Redesigning a minibinder against an archaeal exosome protein

The target is an exosome protein from unclassified Candidatus Bathyarchaeota, possibly a single domain of it.

Target sequence: MASRRVSSVDITFFSYATEEPAKVFSAVNNILPPELRDKVEFKQTRLKGYFGNPILSYRGSVRRDDAYKLLKHVLTNLPETDLRLLLSRLSLHTDRGSLYMRLDKQYAFLGKLKLCHSDPIRLRVKFKVRDVEGITTILNEMVGKT

Starting binder sequence: SNEEEDEDLSEEEDEEIEKEDERNEKKAEKLLEKAKKLLKKFPKLAEKGEEFIAQMAPRKHLKAAKKFLKFAKKLAKKNKLLQ

All structures and binding outcomes described here come from computational prediction, not from measurement.

The first variant carries p.Glu18Tyr. In the starting binder, which serves as the baseline, Glu18 of helix 1 forms salt bridges with target Arg59 and Arg124 while lying near the like-charged target Asp10. The substitution is predicted to diminish binding sharply, and no reliable pose emerges. A bulky, neutral ring probably makes a poor substitute for a carboxylate between two arginines.

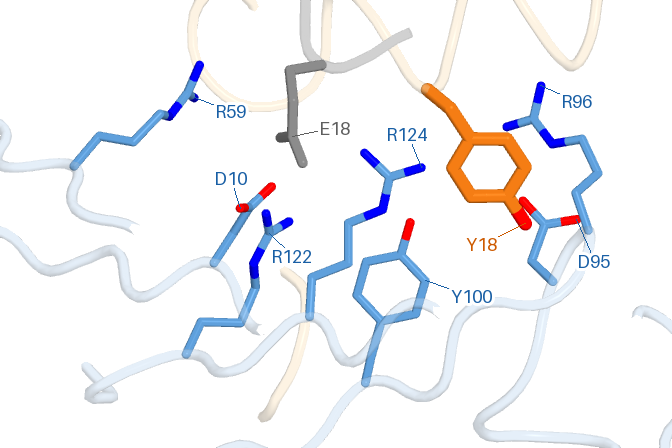
The p.Glu18Tyr variant is overlaid on the baseline pose near target Arg59 and Arg124, with the old side chain gray, the new one orange and target residues blue. Throughout, dashed lines are the polar contacts of just the one model drawn; the text follows the consensus of the predictions, so the two can differ.

Variant p.Met56Phe + p.Ala57His alters the loop between helices 2 and 3. The Met56 backbone hydrogen-bonds to target Arg102, while Ala57 makes a backbone-to-backbone hydrogen bond with target Leu92 and rests against Thr94 and Tyr100. The pair is expected to reduce affinity greatly, leaving the binder's placement uncertain. A loop this close to the target may lack room for rings, though either substitution could be responsible.

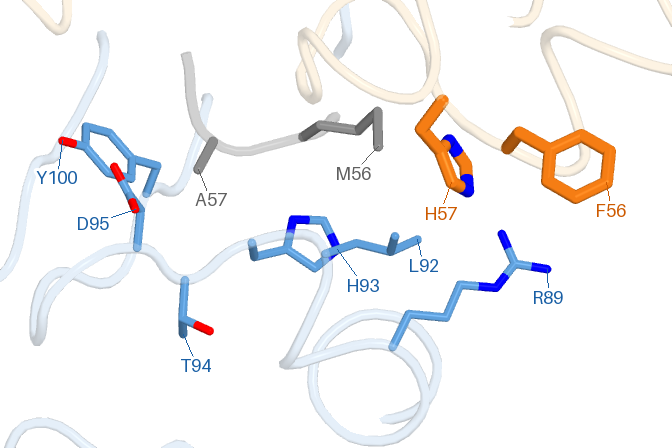
The p.Met56Phe + p.Ala57His variant is overlaid on the baseline pose near target Leu92, Thr94 and Tyr100.

In p.Gln55Tyr + p.Ala57Pro, the same loop alanine changes along with the last residue of helix 2. Gln55 lies against target His93 and hydrogen-bonds through its backbone to His93 and Arg102. Binding is predicted to diminish steeply, with no dependable pose. Proline has no amide hydrogen to donate and restricts the backbone, which could disrupt the pairing with target Leu92, but the tyrosine may also contribute.

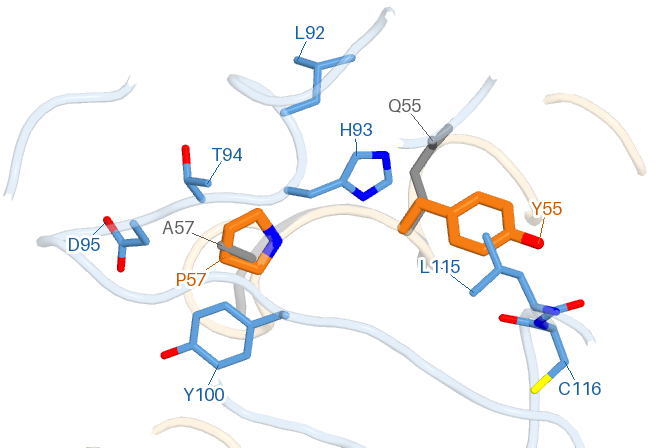
Substitutions p.Gln55Tyr + p.Ala57Pro are shown with target Leu92, His93 and Tyr100.

Next comes p.Arg59Gln, near the start of helix 3. Binder Arg59 contacts target Asp95 and Arg96, forming a salt bridge with the former despite sharing the latter's charge. A large reduction in affinity is expected, and the complex cannot be modelled with confidence. The attraction to Asp95, which neutral glutamine cannot reproduce, apparently outweighs any repulsion from Arg96.

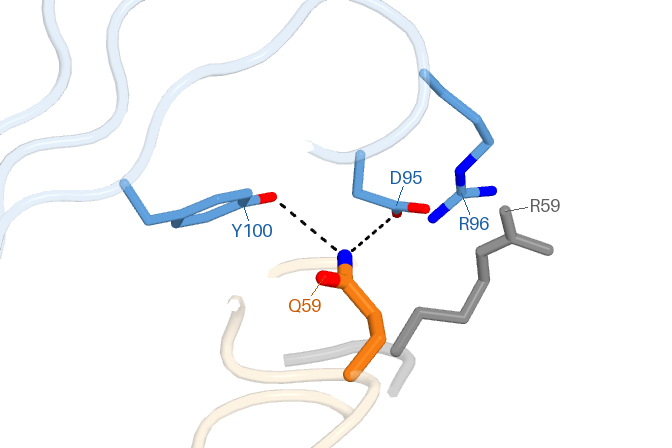
Substitution p.Arg59Gln is shown with target Asp95, Arg96 and Tyr100.

Variant p.Glu18Asp + p.Ala54Lys shortens the acid that pairs with target Arg59 and Arg124. It also replaces Ala54 in helix 2, which touches target His117 and makes a backbone hydrogen bond to Arg102. Predicted binding is essentially unchanged, so the baseline stays. Asp18 now pairs with target Arg122, and Lys54 keeps the His117 contact without the hydrogen bond. The cluster of target arginines seems to offer an acid alternative partners, although the two substitutions might offset each other.

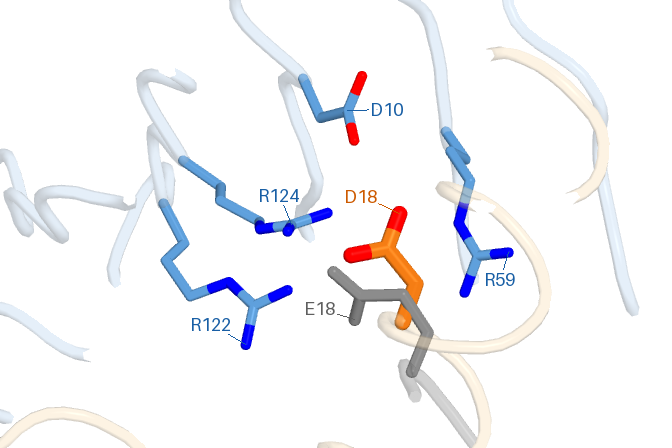
Substitution p.Glu18Asp is shown with target Asp10, Arg59, Arg122 and Arg124.

With p.Asp21Lys, the charge is reversed at a helix 1 residue that forms a salt bridge with target Arg96. This is predicted to diminish binding severely, and no trustworthy pose is found. Lysine would bring a positive charge to an arginine-rich surface, probably turning attraction into repulsion.

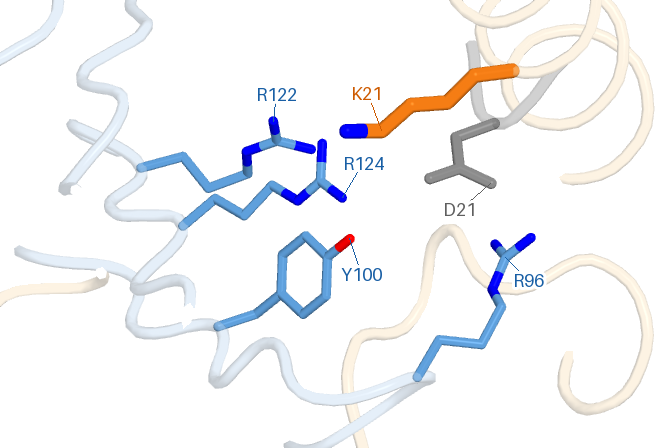
The p.Asp21Lys variant is overlaid on the baseline pose near target Arg96, Tyr100, Arg122 and Arg124.

Variant p.Gln55Val replaces the glutamine that rests on target His93 and bonds through its backbone to His93 and Arg102. It is expected to enhance affinity and becomes the baseline. Val55 keeps these interactions and adds contact with target His117, although binder Ala54 loses its hydrogen bond to Arg102. A nonpolar side chain likely sits better between the histidines, and the backbone bonds do not require glutamine.

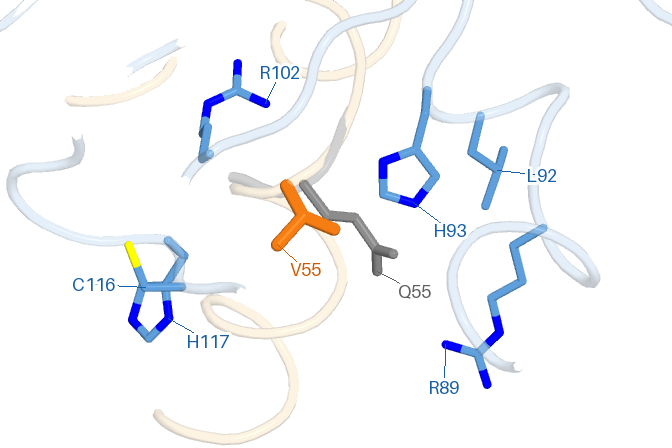
Substitution p.Gln55Val is shown with target His93, Arg102, Cys116 and His117.

The combination p.Asp8Asn + p.Phe52Glu + p.Arg59Tyr touches all three helices. Asp8 hydrogen-bonds to target Ser7, Phe52 leans on target Arg89 and Leu92, and binder Arg59 pairs with target Asp95. Affinity is expected to fall drastically, and the pose is unresolved. Removing the arginine's charge fits the glutamine result, but replacing a hydrophobic ring with an acid beside Leu92 could also be costly.

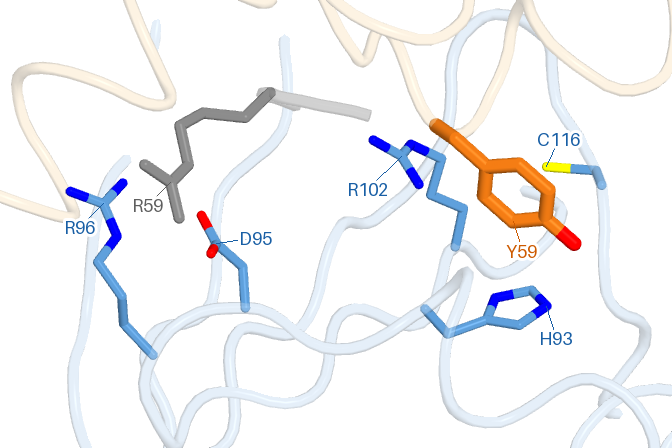
The variant containing p.Arg59Tyr is overlaid on the baseline pose near target His93, Asp95 and Arg96.

In p.Ala54Ser + p.Val55Leu, two neighbors change at the end of helix 2. Both touch target His117, and Val55 also contacts His93. Together they are predicted to boost binding, and both enter the baseline. Ser54 restores the backbone hydrogen bond to target Arg102, while Leu55 keeps its backbone bonds and shifts its packing to target Cys116. Binder Asp21 also gains a salt bridge with target Arg96, and Glu18 settles against target Arg59. Leucine's longer reach may fill the site better, but its share cannot be separated from serine's.

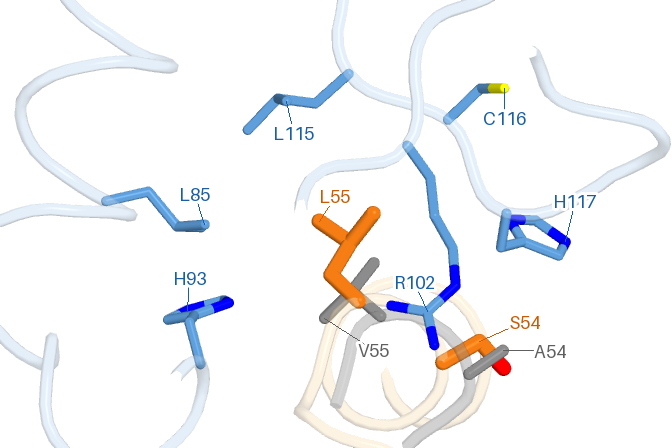
Substitutions p.Ala54Ser + p.Val55Leu are shown with target Leu85, His93, Arg102, Cys116 and His117.

Variant p.Asp21Asn + p.Ser54Ala neutralizes an acid and reverts the serine that contacts target Arg102 and His117. At this stage Asp21 pairs with target Arg96, touches and hydrogen-bonds to Tyr100, and lies near Asp95. The prediction is for greatly diminished binding, without a credible pose. Since earlier baselines accommodate Ala54, the missing charge at position 21 is the likelier cause, though it is not isolated here.

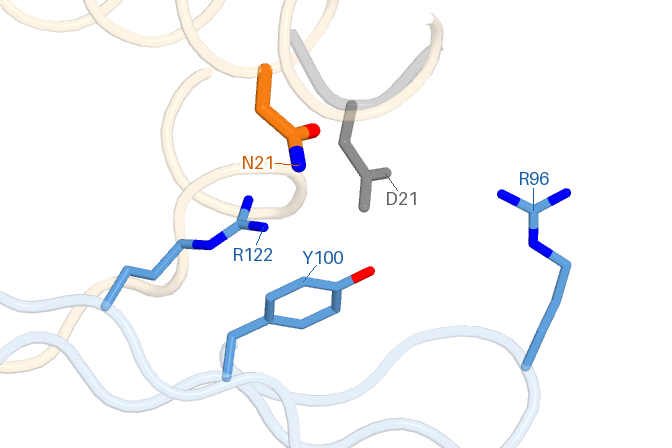
Substitution p.Asp21Asn is shown with target Arg96, Tyr100 and Arg122.

Near the binder's N-terminus, p.Asp6Asn changes a residue with no persistent target contact. Expected affinity stays about level, and the substitution is not kept. Asn6 likewise makes no lasting contact, which probably explains the indifference. The salt bridge from binder Asp21 to target Arg96 disappears, so that bridge alone may not be decisive.

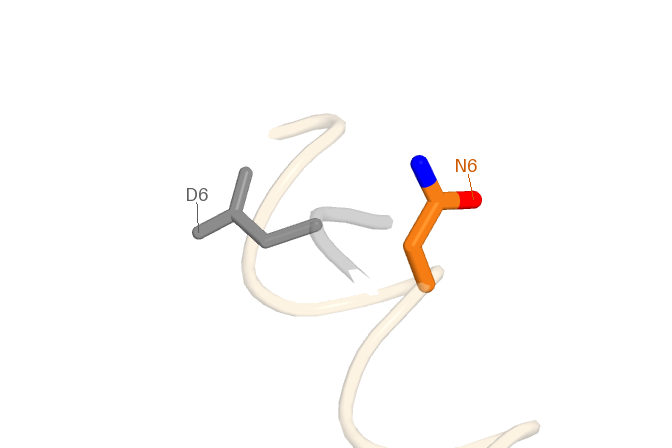
Substitution p.Asp6Asn is shown with the old binder overlaid on the new pose and no target residue close enough to draw.

Next is p.Glu18Tyr + p.Pro58Ile + p.Arg59Asp. Glu18 pairs with target Arg59, Pro58 rests on target Tyr100, and binder Arg59 pairs with target Asp95. The trio is predicted to diminish binding heavily and yields no reliable placement. Tyr18 was already unfavorable alone, and Asp59 would plausibly repel target Asp95, so little can be concluded about the proline.

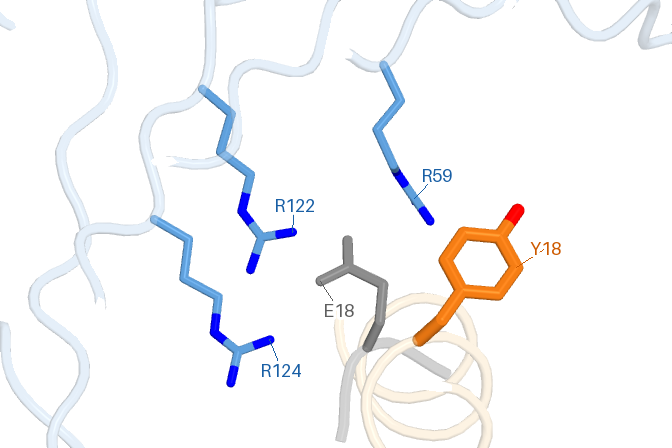
The variant containing p.Glu18Tyr is overlaid on the baseline pose near target Arg59, Arg122 and Arg124.

Variant p.Leu9Glu + p.Glu25Leu swaps residue types along helix 1. Leu9 only grazes target Arg124 and Arg130, whereas Glu25 forms a salt bridge with target Arg102. The swap is expected to reduce affinity. Glu9 finds no stable partner, Leu25 merely brushes target Arg102 and Arg122, and binder Asp21 loses its bridge to Arg96. Giving up the Glu25 charge pair is a reasonable, though unproven, explanation.

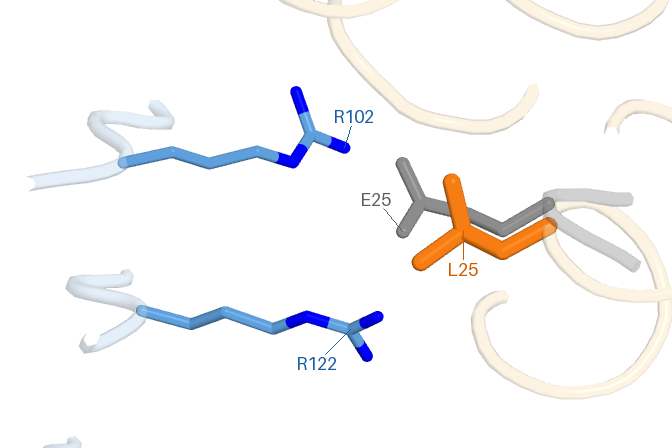
Substitution p.Glu25Leu is shown with target Arg102 and Arg122.

In p.Asp6Asn + p.Asn79Tyr + p.Gln83Asn, the changes fall near the two ends of the binder, at residues that have no sustained contact with the target. This set is predicted to boost binding, and all three join the baseline. The new residues also stay off the target, although binder Leu55 gains contact with target His117. These contacts do not really explain the gain. Because p.Asp6Asn alone was neutral, an indirect effect involving the C-terminal changes is possible.

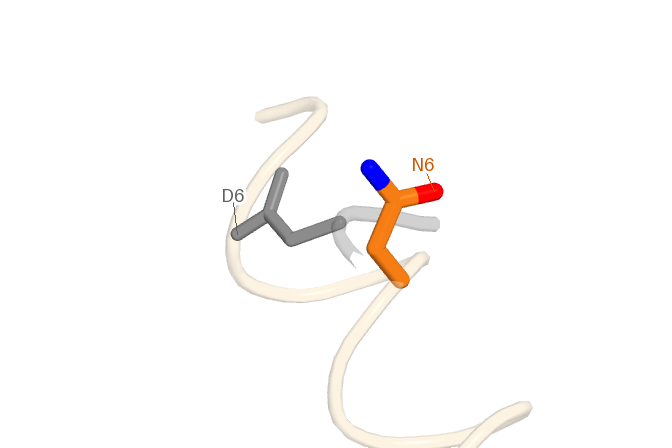
Substitution p.Asp6Asn is shown with no target residue close enough to draw.

Variant p.Leu55Asn puts a polar side chain where leucine nestles against target Cys116 and His117. Affinity is expected to decline. Asn55 preserves the backbone hydrogen bonds to target His93 and Arg102 but loses both packing contacts. Together with the earlier gain from valine, this suggests that nonpolar packing matters here in addition to the backbone bonds.

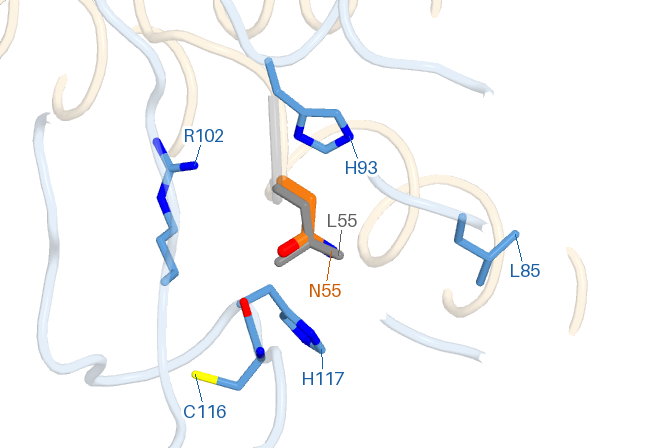
Substitution p.Leu55Asn is shown with target His93, Arg102, Cys116 and His117.

With p.Glu13Leu, helix 1 loses an acid that has no regular partner on the target. The change is predicted to diminish binding dramatically, and the pose becomes uncertain. Direct contacts offer no explanation, though the helix's overall negative charge may help attract this basic surface.

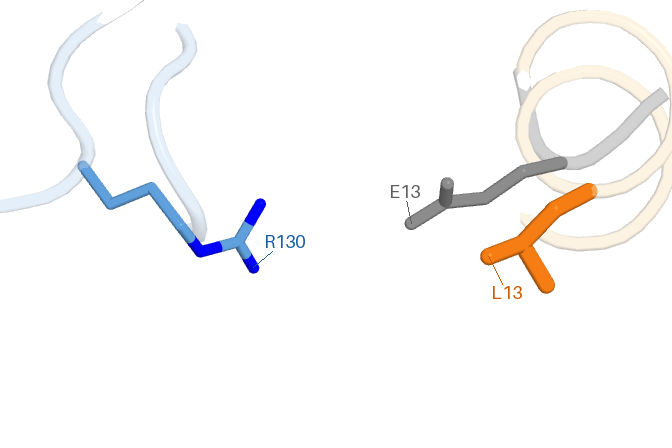
Substitution p.Glu13Leu is shown with target Arg130.

Variant p.Asp21Glu + p.Glu51Leu + p.Arg59Tyr changes three contacting residues. Asp21 engages target Arg96 and Tyr100, Glu51 lies against target His117, and binder Arg59 pairs with target Asp95. A major reduction in affinity is expected, with no convincing pose. The result matches every other variant lacking binder Arg59, but the other two substitutions may share responsibility.

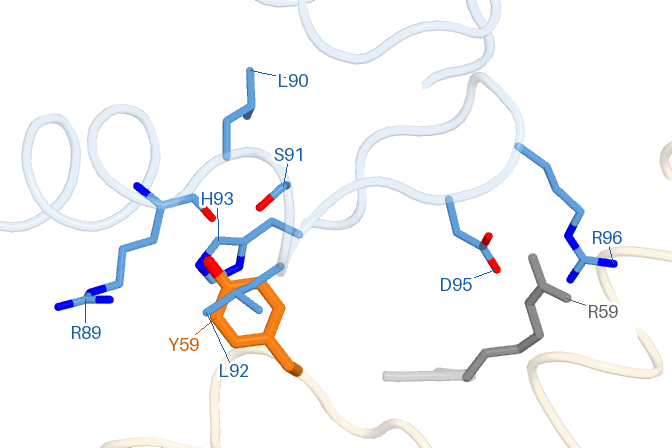
The variant containing p.Arg59Tyr is overlaid on the baseline pose near target Leu92, His93, Asp95 and Arg96.

Taken alone, p.Asp21Glu adds one methylene to the acid that contacts target Arg96 and Tyr100. It is predicted to diminish binding greatly. Glu21 keeps the Tyr100 interactions but pairs with target Arg122 and Arg124 instead of Arg96, and the binder shifts. Salt bridges from binder Asp14 to target Arg124 and from binder Glu22 to target Arg59 are lost. The longer side chain seems to pull helix 1 out of register, so charge alone is not enough here.

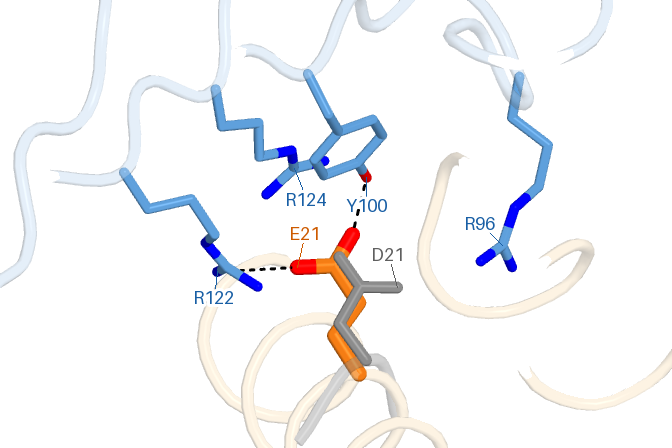
Substitution p.Asp21Glu is shown with target Arg96, Tyr100, Arg122 and Arg124.

The best design overall is the standing baseline, which differs from the start by p.Asp6Asn + p.Ala54Ser + p.Gln55Leu + p.Asn79Tyr + p.Gln83Asn. Its interface is modelled with confidence, and it is predicted to bind far better than the starting binder.

Final binder sequence: SNEEENEDLSEEEDEEIEKEDERNEKKAEKLLEKAKKLLKKFPKLAEKGEEFISLMAPRKHLKAAKKFLKFAKKLAKKYKLLN

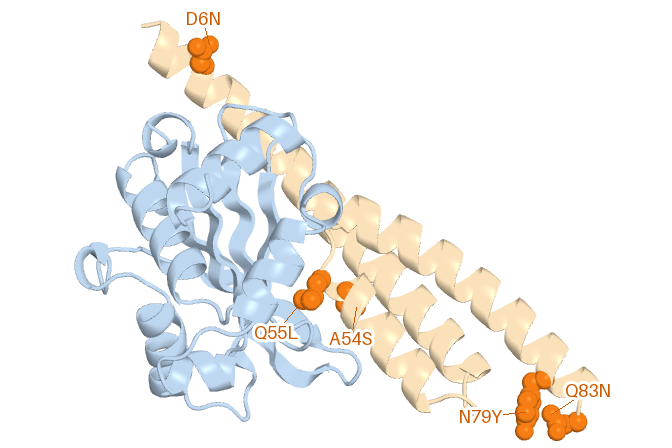
The final complex shows the target in pale blue and the binder in pale orange, with side chains that differ from the start as orange spheres.

The predictions favor an acidic helix 1 facing the target's basic residues. Binder Asp14 pairs with target Arg124 and Lys126, Glu18 and Glu22 with Arg59, Glu20 and Asp21 with Arg96, and Glu25 with Arg102 and Arg122. Position 18 appears to accept either acid, whereas position 21, which also engages target Tyr100, favors aspartate specifically.

They also favor a closely fitted stretch from binder positions 54 to 60, whose backbone hydrogen-bonds to target Leu92, His93 and Arg102. The preferred arrangement has Ser54 beside an aliphatic residue such as Leu55, packed against target Cys116 and His117, followed by the original loop with its small Ala57 and by binder Arg59 paired with target Asp95. The changes to avoid are removing or reversing these charges, lengthening Asp21, making position 55 polar, and probably adding bulk or proline at position 57. Even an acid without a steady contact, such as binder Glu13, can matter to predicted binding.